# Design review: a helical minibinder against VorD

The binder covered a surface made of a cysteine-bearing loop, short helical stretches and a second loop that mixes acidic and hydrophobic side chains. This surface belongs to VorD, a subunit of an archaeal ketoisovalerate oxidoreductase. Nothing here was measured: structures and outcomes alike were computed.

Target sequence: MFILSSAVSISMAKDKKLVQSTNCNGCGICVTVCPTNTKLSKAEDFDIEAAKLAIHVTNGNAVIDYEACIACGICSKNCPVGSLTMVQI

Starting binder, with three helices: KSKKGAKAEAAKVNIELNKLANKNPEVKKKKKKIQKKLMKAVGKAKSEDDFDDAFADFVDDAEEVIAEARS

Predicted complex (target, then binder):
């Protein structure tokens, strides 16, 4: 059963991948609209700088945690500069 | 304040808020508080009006924090 657990830990059946270009302005809209992030924010002790976010801004750029990202595309839809896109894989 | 375009305004004001937060720990604490409030409101939103309201409230809160930091 542990071998099956390792095989099951490979990614969910995602057919798209969130990618970022270099035109990000660091506005943080993607962090706010990400459903993974907003779910985490329900905790009373939520600290945006300590939480394991699916997407966060570091040094003026969005950084994607592909383990937590569900490839939903909501951040791409809401990015004001078009820096985030969903690419077919 | 008009809630139309609130997301675009929130993006602009958040860039300025981040610059101030990098220099001032009090601004950083206040930024974290209003970001948490915004994320909770976005997570509860069930309509486009709810999203617009959440971002408009954040713009108001952020402008207050920026004004306090500069006065």
């Amino acid at each position: 059963m542990f071998i099956l657990s390792s095989a099951v830990s490979i990614s969910m059946a995602k057919d798209k991948k969130l990618v970022q270009s270099t035109n990000c302005n660091g506005c943080g809209i993607c962090v706010t609209v990400c459903p993974t992030n907003t779910k985490l924010s329900k905790a009373e002790d939520f600290d945006i700088e300590a939480a394991k976010l699916a997407i966060h801004v570091t040094n003026g750029n969005a950084v994607i945690d592909y383990e937590a990202c569900i490839a939903c595309g909501i951040c791409s839809k809401n990015c004001p500069v078009g820096s985030l896109t969903m690419v077919q894989i | 304040k008009s809630k139309k375009g609130a997301k675009a305004e929130a993006a602009k004001v958040n860039i300025e808020l981040n610059k101030l937060a990098n220099k001032n720990p009090e601004v950083k604490k206040k930024k974290k508080k209003i970001q948490k409030k915004l994320m909770k409101a976005v997570g509860k939103a069930k309509s486009e009006d709810d999203f617009d309201d959440a971002f408009a409230d954040f713009v108001d809160d952020a402008e207050e924090v920026i004004a306090e930091a500069r006065s």

All mutations were in the binder, and target residues are identified as such throughout.

## Round 1. Phe58His

Phe58, in helix 3, had no lasting contact with the target. Relative to the starting design, Phe58His was predicted to bind better, and it was carried forward.

His58 made no lasting contact either. Elsewhere, Asn14 gained packing against target Cys27 and Lys32 against target Ile48, while Phe55 left target Ile29. Any benefit was probably indirect.

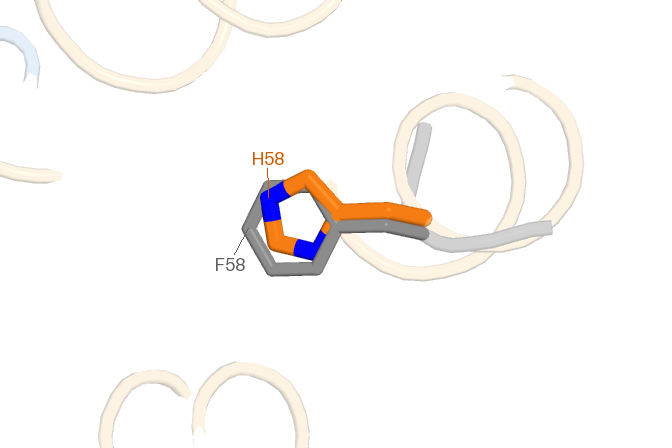
Phe58His, with the old side chain gray and the new one orange; target residues, blue in close-ups, are too distant to appear here. Each close-up shows one of several predicted models, with close polar atoms joined by dashes; the text follows the consensus of the predictions, so the two can differ.

## Round 2. Lys40Leu

Lys40, in helix 2, hydrogen-bonded to the backbone of target Ser41. With Lys40Leu, predicted engagement was comparable to that of the best design so far, and the mutation was not kept.

Leu40 lay against target Lys42 instead. Trading a hydrogen bond for nonpolar contact may have been an even exchange.

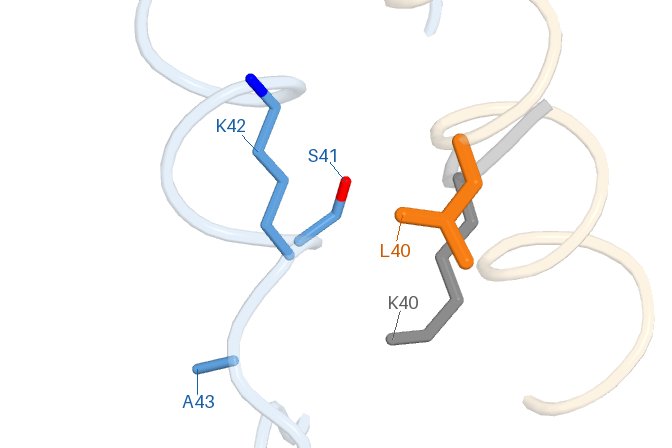
Lys40Leu beside target Ser41, Lys42 and Ala43.

## Round 3. Gln35Ile + Lys40His + Val42Ala + Phe55Tyr

In helix 2, Gln35 touched target Ile48, Lys40 bonded to target Ser41, and Val42 met target Thr32 and Thr38. Phe55, in helix 3, rested on target Thr32. Computed binding was essentially unaltered, so the set was left behind.

Ile35 moved to target Thr32, and His40 retained the backbone bond. Tyr55 packed against target Ile29 and Val33 and hydrogen-bonded to target Thr32 and the Val33 backbone. Ala42 hardly reached the target, so gains and losses may have cancelled.

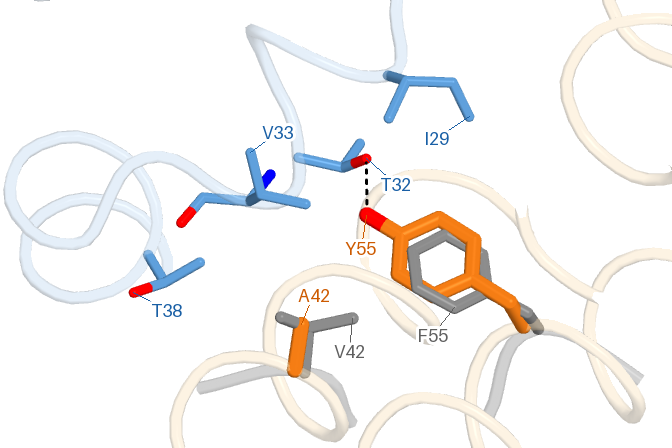
Phe55Tyr + Val42Ala with target Ile29, Thr32, Val33 and Thr38.

## Round 4. Lys23Asp

Lys23, in helix 1, had no regular target partner. The binder with Lys23Asp was expected to bind about as avidly as the best design so far, which stayed in place.

Asp23 found no partner either, which probably explains why the charge reversal mattered little.

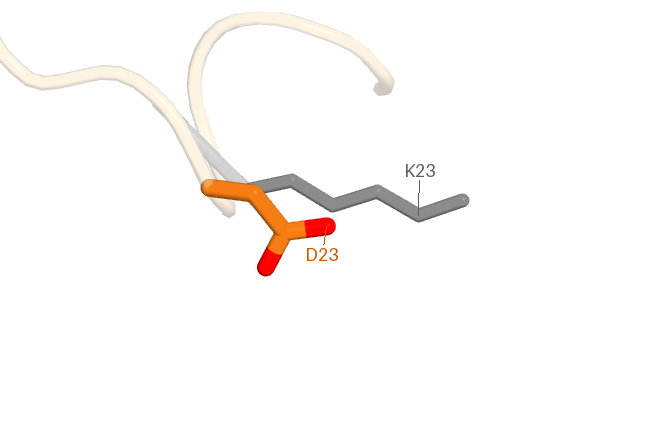
Lys23Asp, with no target residue near enough to draw.

## Round 5. Ala10Glu + Lys36Arg + Phe55Leu

Ala10, in helix 1, grazed target Ile29, and Phe55 touched target Thr32. Lys36, in helix 2, lay on target Phe46 and bonded to the backbones of target Glu44 and Phe46. The predicted outcome was a large loss of engagement, and the set was dropped.

Arg36 bonded to the backbones of target Ser41, Ala43 and Glu44. Glu10 packed against target Ile29 as Lys7 and Ala11 lost it, and Leu55 made no stable contact. Crowding a hydrophobic patch with a carboxylate or removing the aromatic ring could each have contributed.

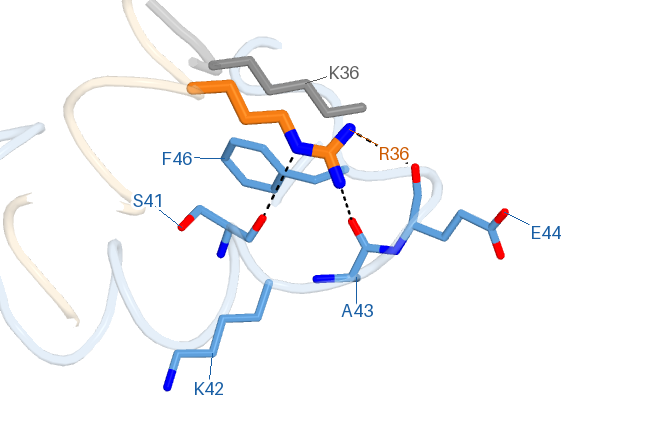
Lys36Arg with target Ser41, Lys42, Ala43, Glu44 and Phe46.

## Round 6. Gln35Met + Ala56Val + Glu64Lys

Gln35 touched target Ile48, while Ala56 and Glu64, in helix 3, were outside the interface. Together the mutations were predicted to make the binder more potent, and all three were carried forward.

Only Met35 reached the target, settling against its Thr32, as Met39 now did too. A flexible nonpolar chain plausibly suited the threonine's methyl group, although its effect was not separated from those of Val56 and Lys64.

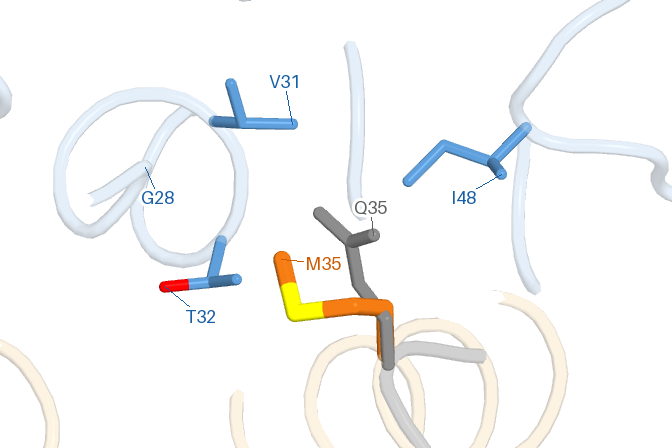
Gln35Met with target Gly28, Val31, Thr32 and Ile48.

## Round 7. Met35Gln + Glu48Asp + Phe51Met

Met35 rested on target Thr32. In helix 3, Phe51 touched target Val33 and Glu48 had no partner. Relative to the best design so far, this variant was predicted to bind worse and was set aside.

Gln35 returned to target Ile48, and neither Asp48 nor Met51 held a contact. The loss was consistent with a preference for methionine at position 35, without isolating it.

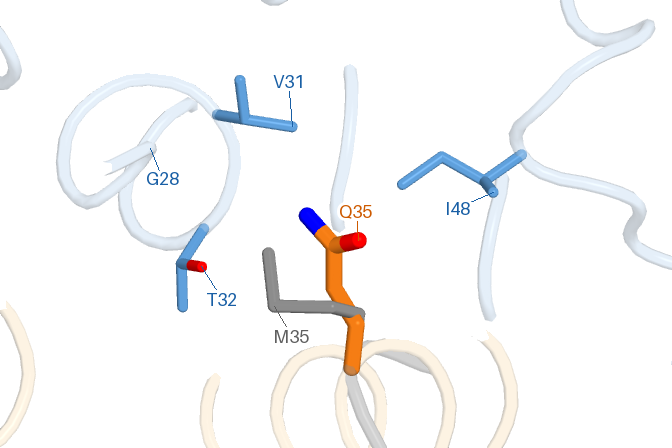
Met35Gln with target Gly28, Val31, Thr32 and Ile48.

## Round 8. Lys7Glu + Lys28Leu + Met35Glu + Gly43Leu

Lys7, in helix 1, lay against target Ile29 and Asn78, hydrogen-bonding to the latter. In helix 2, Lys28 formed a salt bridge with target Glu49, Met35 met target Thr32, and Gly43 skimmed target Thr38. Modelled engagement was greatly reduced, and the mutations were discarded.

Glu7 and Leu28 largely lost their contacts, and Glu35 shifted to target Ile48. New packing by Leu43 against target Thr38, Lys39 and Lys42 did not compensate. Removing two lysines and adding two glutamates probably suited this partly acidic surface poorly.

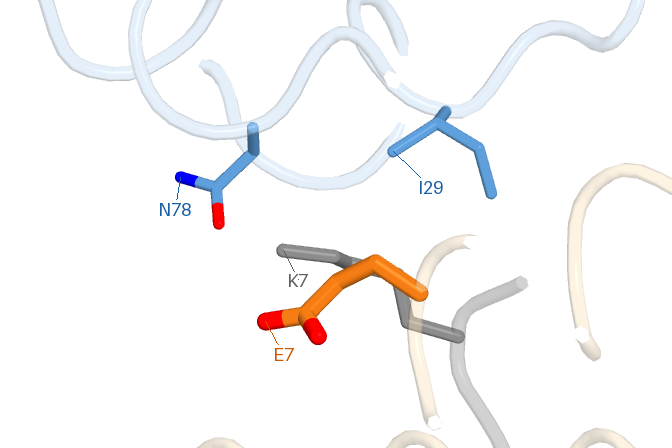
Lys7Glu beside target Ile29 and Asn78.

## Round 9. Lys7Met + Val13Asn + Phe51Met + Asp52Lys

Lys7 contacted target Ile29 and Asn78, and Phe51 touched target Val33. Val13 in helix 1 and Asp52 in helix 3 had no consistent partners. The computed result was tighter binding, and all four mutations were carried forward.

Met7 retained only the packing against target Asn78, Met51 just brushed target Val33, and Asn13 and Lys52 stayed out of contact. Met35 added target Ile48 to its partners. That packing or the more positive net charge may have helped, but the contacts gave no clear explanation.

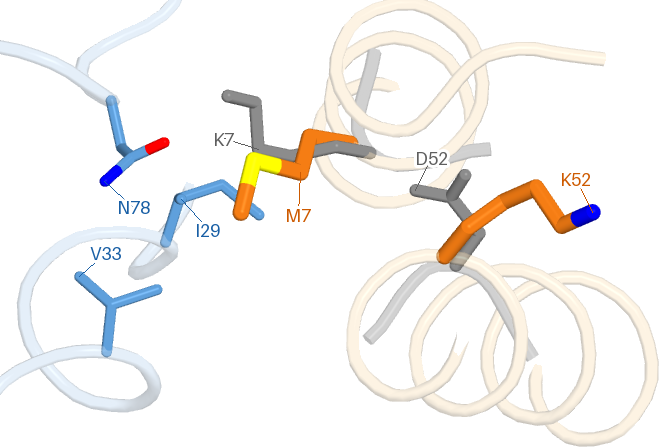
Lys7Met + Asp52Lys with target Ile29, Val33 and Asn78.

## Round 10. Met7Lys + Ala8Glu + Asn13Val + Met35Gln

Met7 touched target Asn78, and Met35 spanned target Thr32 and Ile48. Ala8 and Asn13, in helix 1, lacked target partners. This variant was expected to bind far less avidly than the best design so far and was not kept.

Lys7 recovered its earlier contacts, while Glu8 and Val13 made none. Gln35 held only target Ile48, and Phe55 lost target Ile29 and Val33. Weakened hydrophobic packing was a plausible cause, perhaps compounded by the new acidic side chain.

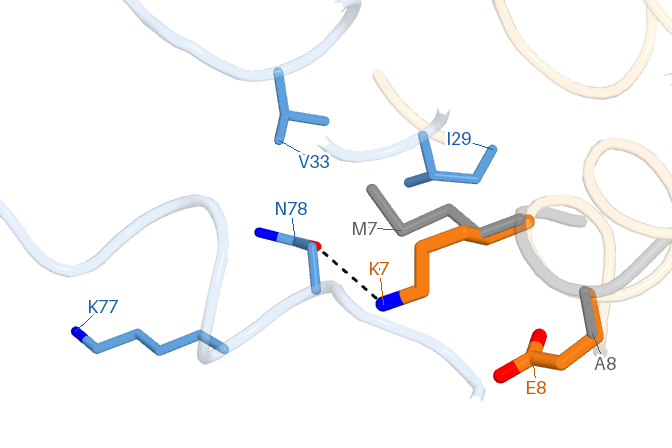
Met7Lys + Ala8Glu with target Ile29, Val33, Lys77 and Asn78.

## Round 11. Asn18Asp

Asn18, in helix 1, hydrogen-bonded to the backbone of target Gly26. The predicted outcome for engagement was no appreciable change, and Asn18 was retained.

Asp18, which lacks the amide's hydrogen-bond donor, lost the contact. That bond apparently contributed little.

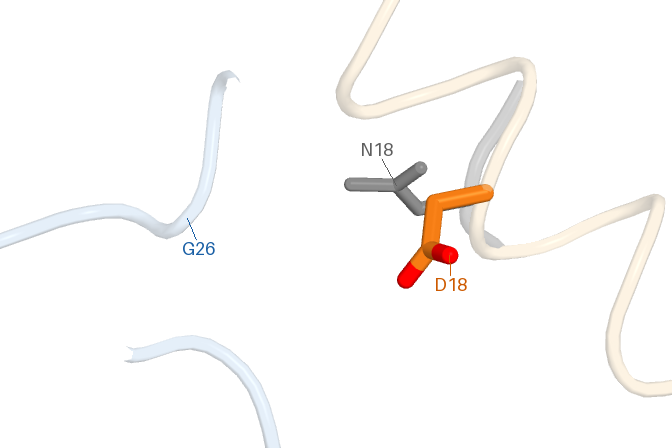
Asn18Asp beside target Gly26.

## Round 12. Lys3Thr + Lys28Met + Phe55Gly

Lys3, in helix 1, grazed target Asn78, Lys28 paired with target Glu49, and Phe55 covered target Ile29 and Val33. The mutations were predicted to leave the binder far less potent and were rejected.

The variant could not be placed reliably on the target, so its contacts were unknown. Glycine removes the aromatic ring and tends to destabilize helices, while methionine cannot form a salt bridge. Either change could have mattered.

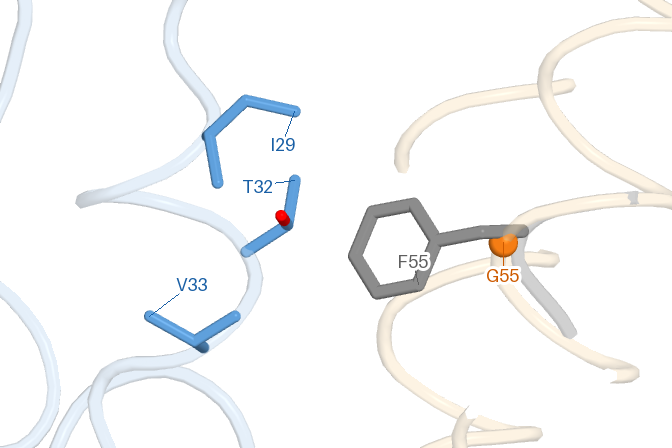
Phe55Gly, superimposed on the earlier design's pose, with target Ile29, Thr32 and Val33.

## Round 13. Asn14Phe

Asn14, in helix 1, sat against target Cys27 and hydrogen-bonded to its backbone. Relative to the best design so far, Asn14Phe was predicted to bind far worse and was dropped.

No dependable binding arrangement emerged. As the only mutation, it accounted for the loss, probably because a bulky ring without hydrogen-bonding groups could not fit so close to the target's loop.

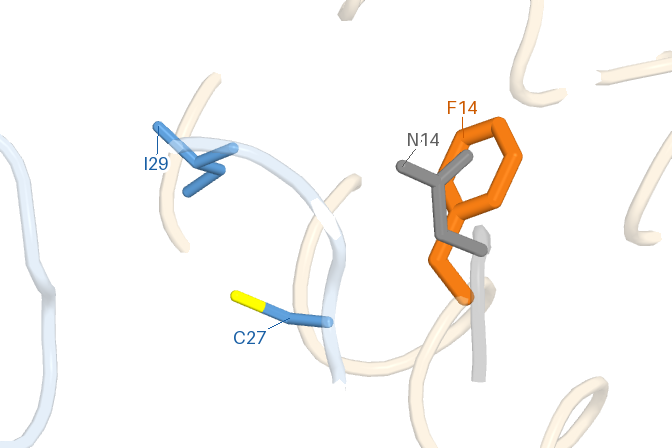
Asn14Phe beside target Cys27 and Ile29.

## Round 14. Met7Val + Ala10Leu + Asn14His

Met7 touched target Asn78, Ala10 skimmed target Ile29, and Asn14 bonded to target Cys27. Predicted engagement was sharply reduced, and the best design so far stood.

His14 preserved both the bond and the packing at target Cys27, but Val7 and Leu10 made only glancing contacts. Ala11 and Phe55 both lost target Ile29. Extra bulk at positions 10 and 14 may have disturbed the fit, though the shorter Val7 could also have contributed.

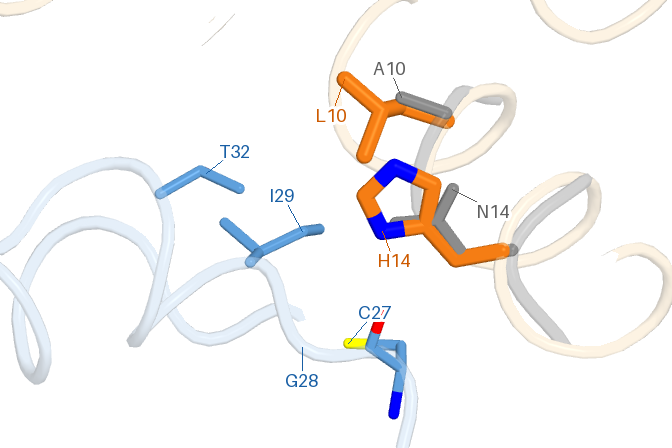
Asn14His + Ala10Leu with target Cys27, Gly28, Ile29 and Thr32.

## Round 15. Ile15Arg + Leu38Ala + Phe55Arg

Ile15, in helix 1, lay on target Asn25 and Cys27. Leu38, in helix 2, met target Thr32, and Phe55 covered target Ile29 and Val33. Computed binding was much weaker, and the set was discarded.

The modelling gave no trustworthy placement. Nonpolar contact residues on all three helices had been charged or shortened at once, which probably dismantled much of the hydrophobic interface.

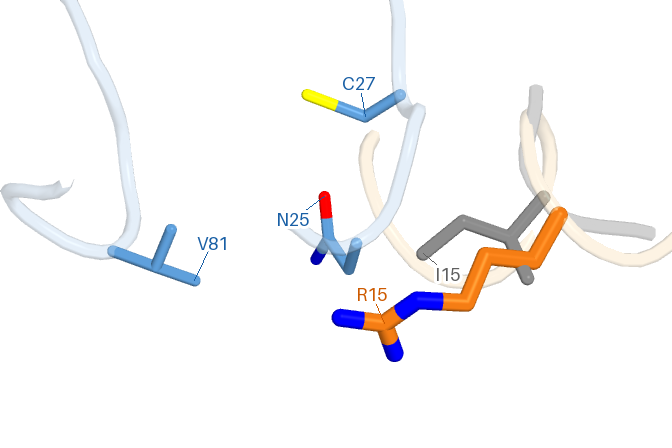
Ile15Arg, superimposed on the earlier design's pose, with target Asn25, Cys27 and Val81.

## Round 16. Asn13Lys + Lys23Glu + Met35Glu + Ala41Gly

Of the four residues replaced, only Met35 consistently touched the target, at its Thr32 and Ile48. The variant was expected to bind far less avidly than the best design so far and was not adopted.

Glu35 kept target Ile48 but lost target Thr32, and the other three remained out of contact. As in round 8, a carboxylate beside the target's acidic loop may have been unfavorable. Gly41 could also have loosened helix 2.

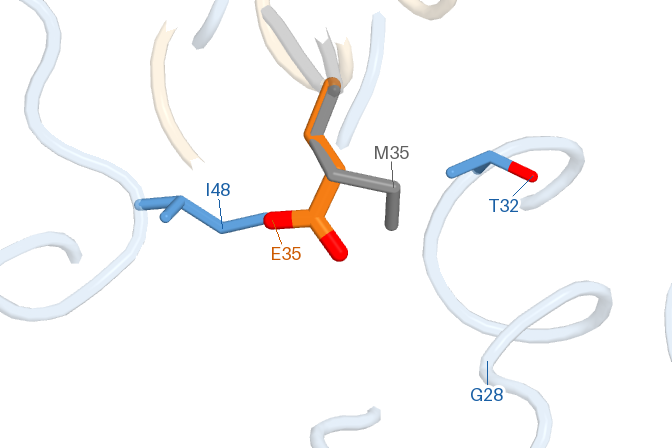
Met35Glu with target Gly28, Thr32 and Ile48.

## Round 17. Lys4Arg

Lys4, early in helix 1, had no persistent target contact. Its replacement brought essentially no change in predicted engagement and was not kept.

Arg4 preserved the charge and likewise found no partner, which probably left the interface undisturbed.

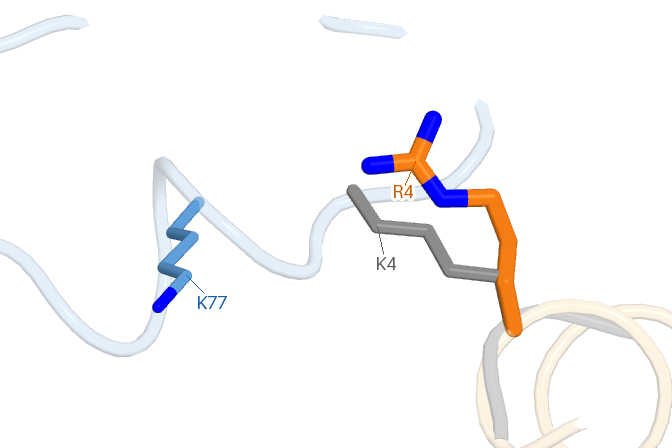
Lys4Arg near target Lys77.

## The best design and what the target wants

The best design overall came from round 9: KSKKGAMAEAAKNNIELNKLANKNPEVKKKKKKIMKKLMKAVGKAKSEDDMKDAFVDHVDDAEKVIAEARS

It carried Lys7Met + Val13Asn + Gln35Met + Phe51Met + Asp52Lys + Ala56Val + Phe58His + Glu64Lys. It was predicted to bind far better than the start, with a confidently modelled interface.

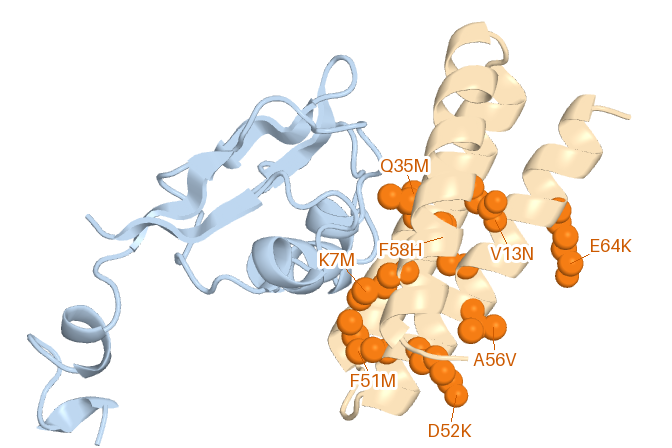
The final complex, with the target pale blue, the binder pale orange and side chains that differ from the start as orange spheres.

In helix 1, the predictions favored a compact hydrogen-bonding residue, Asn14, against target Cys27. Phenylalanine there caused a large predicted loss on its own, and histidine accompanied another. Nonpolar Ala11 and Ile15 flanked this contact, and Met7 reached target Asn78.

Across target Ile29, Thr32, Val33 and Ile48, they favored hydrophobic side chains: flexible Met35, alongside Leu38 and Met39, and an aromatic ring at position 55, where tyrosine also appeared tolerable. These preferences rested on combined mutations, and Met39 was never varied. Along the acidic loop, Lys28 and Lys32 paired with target Glu49 and Asp47 respectively, while Lys36 bonded to the target backbone, suggesting that this face should stay positive.

Positions 4, 18, 23 and 40 tolerated the single mutations tried. The predictions argued against bulk at position 14, glutamate or glutamine at 35, a nonaromatic residue at 55, and mutation sets that removed Lys28.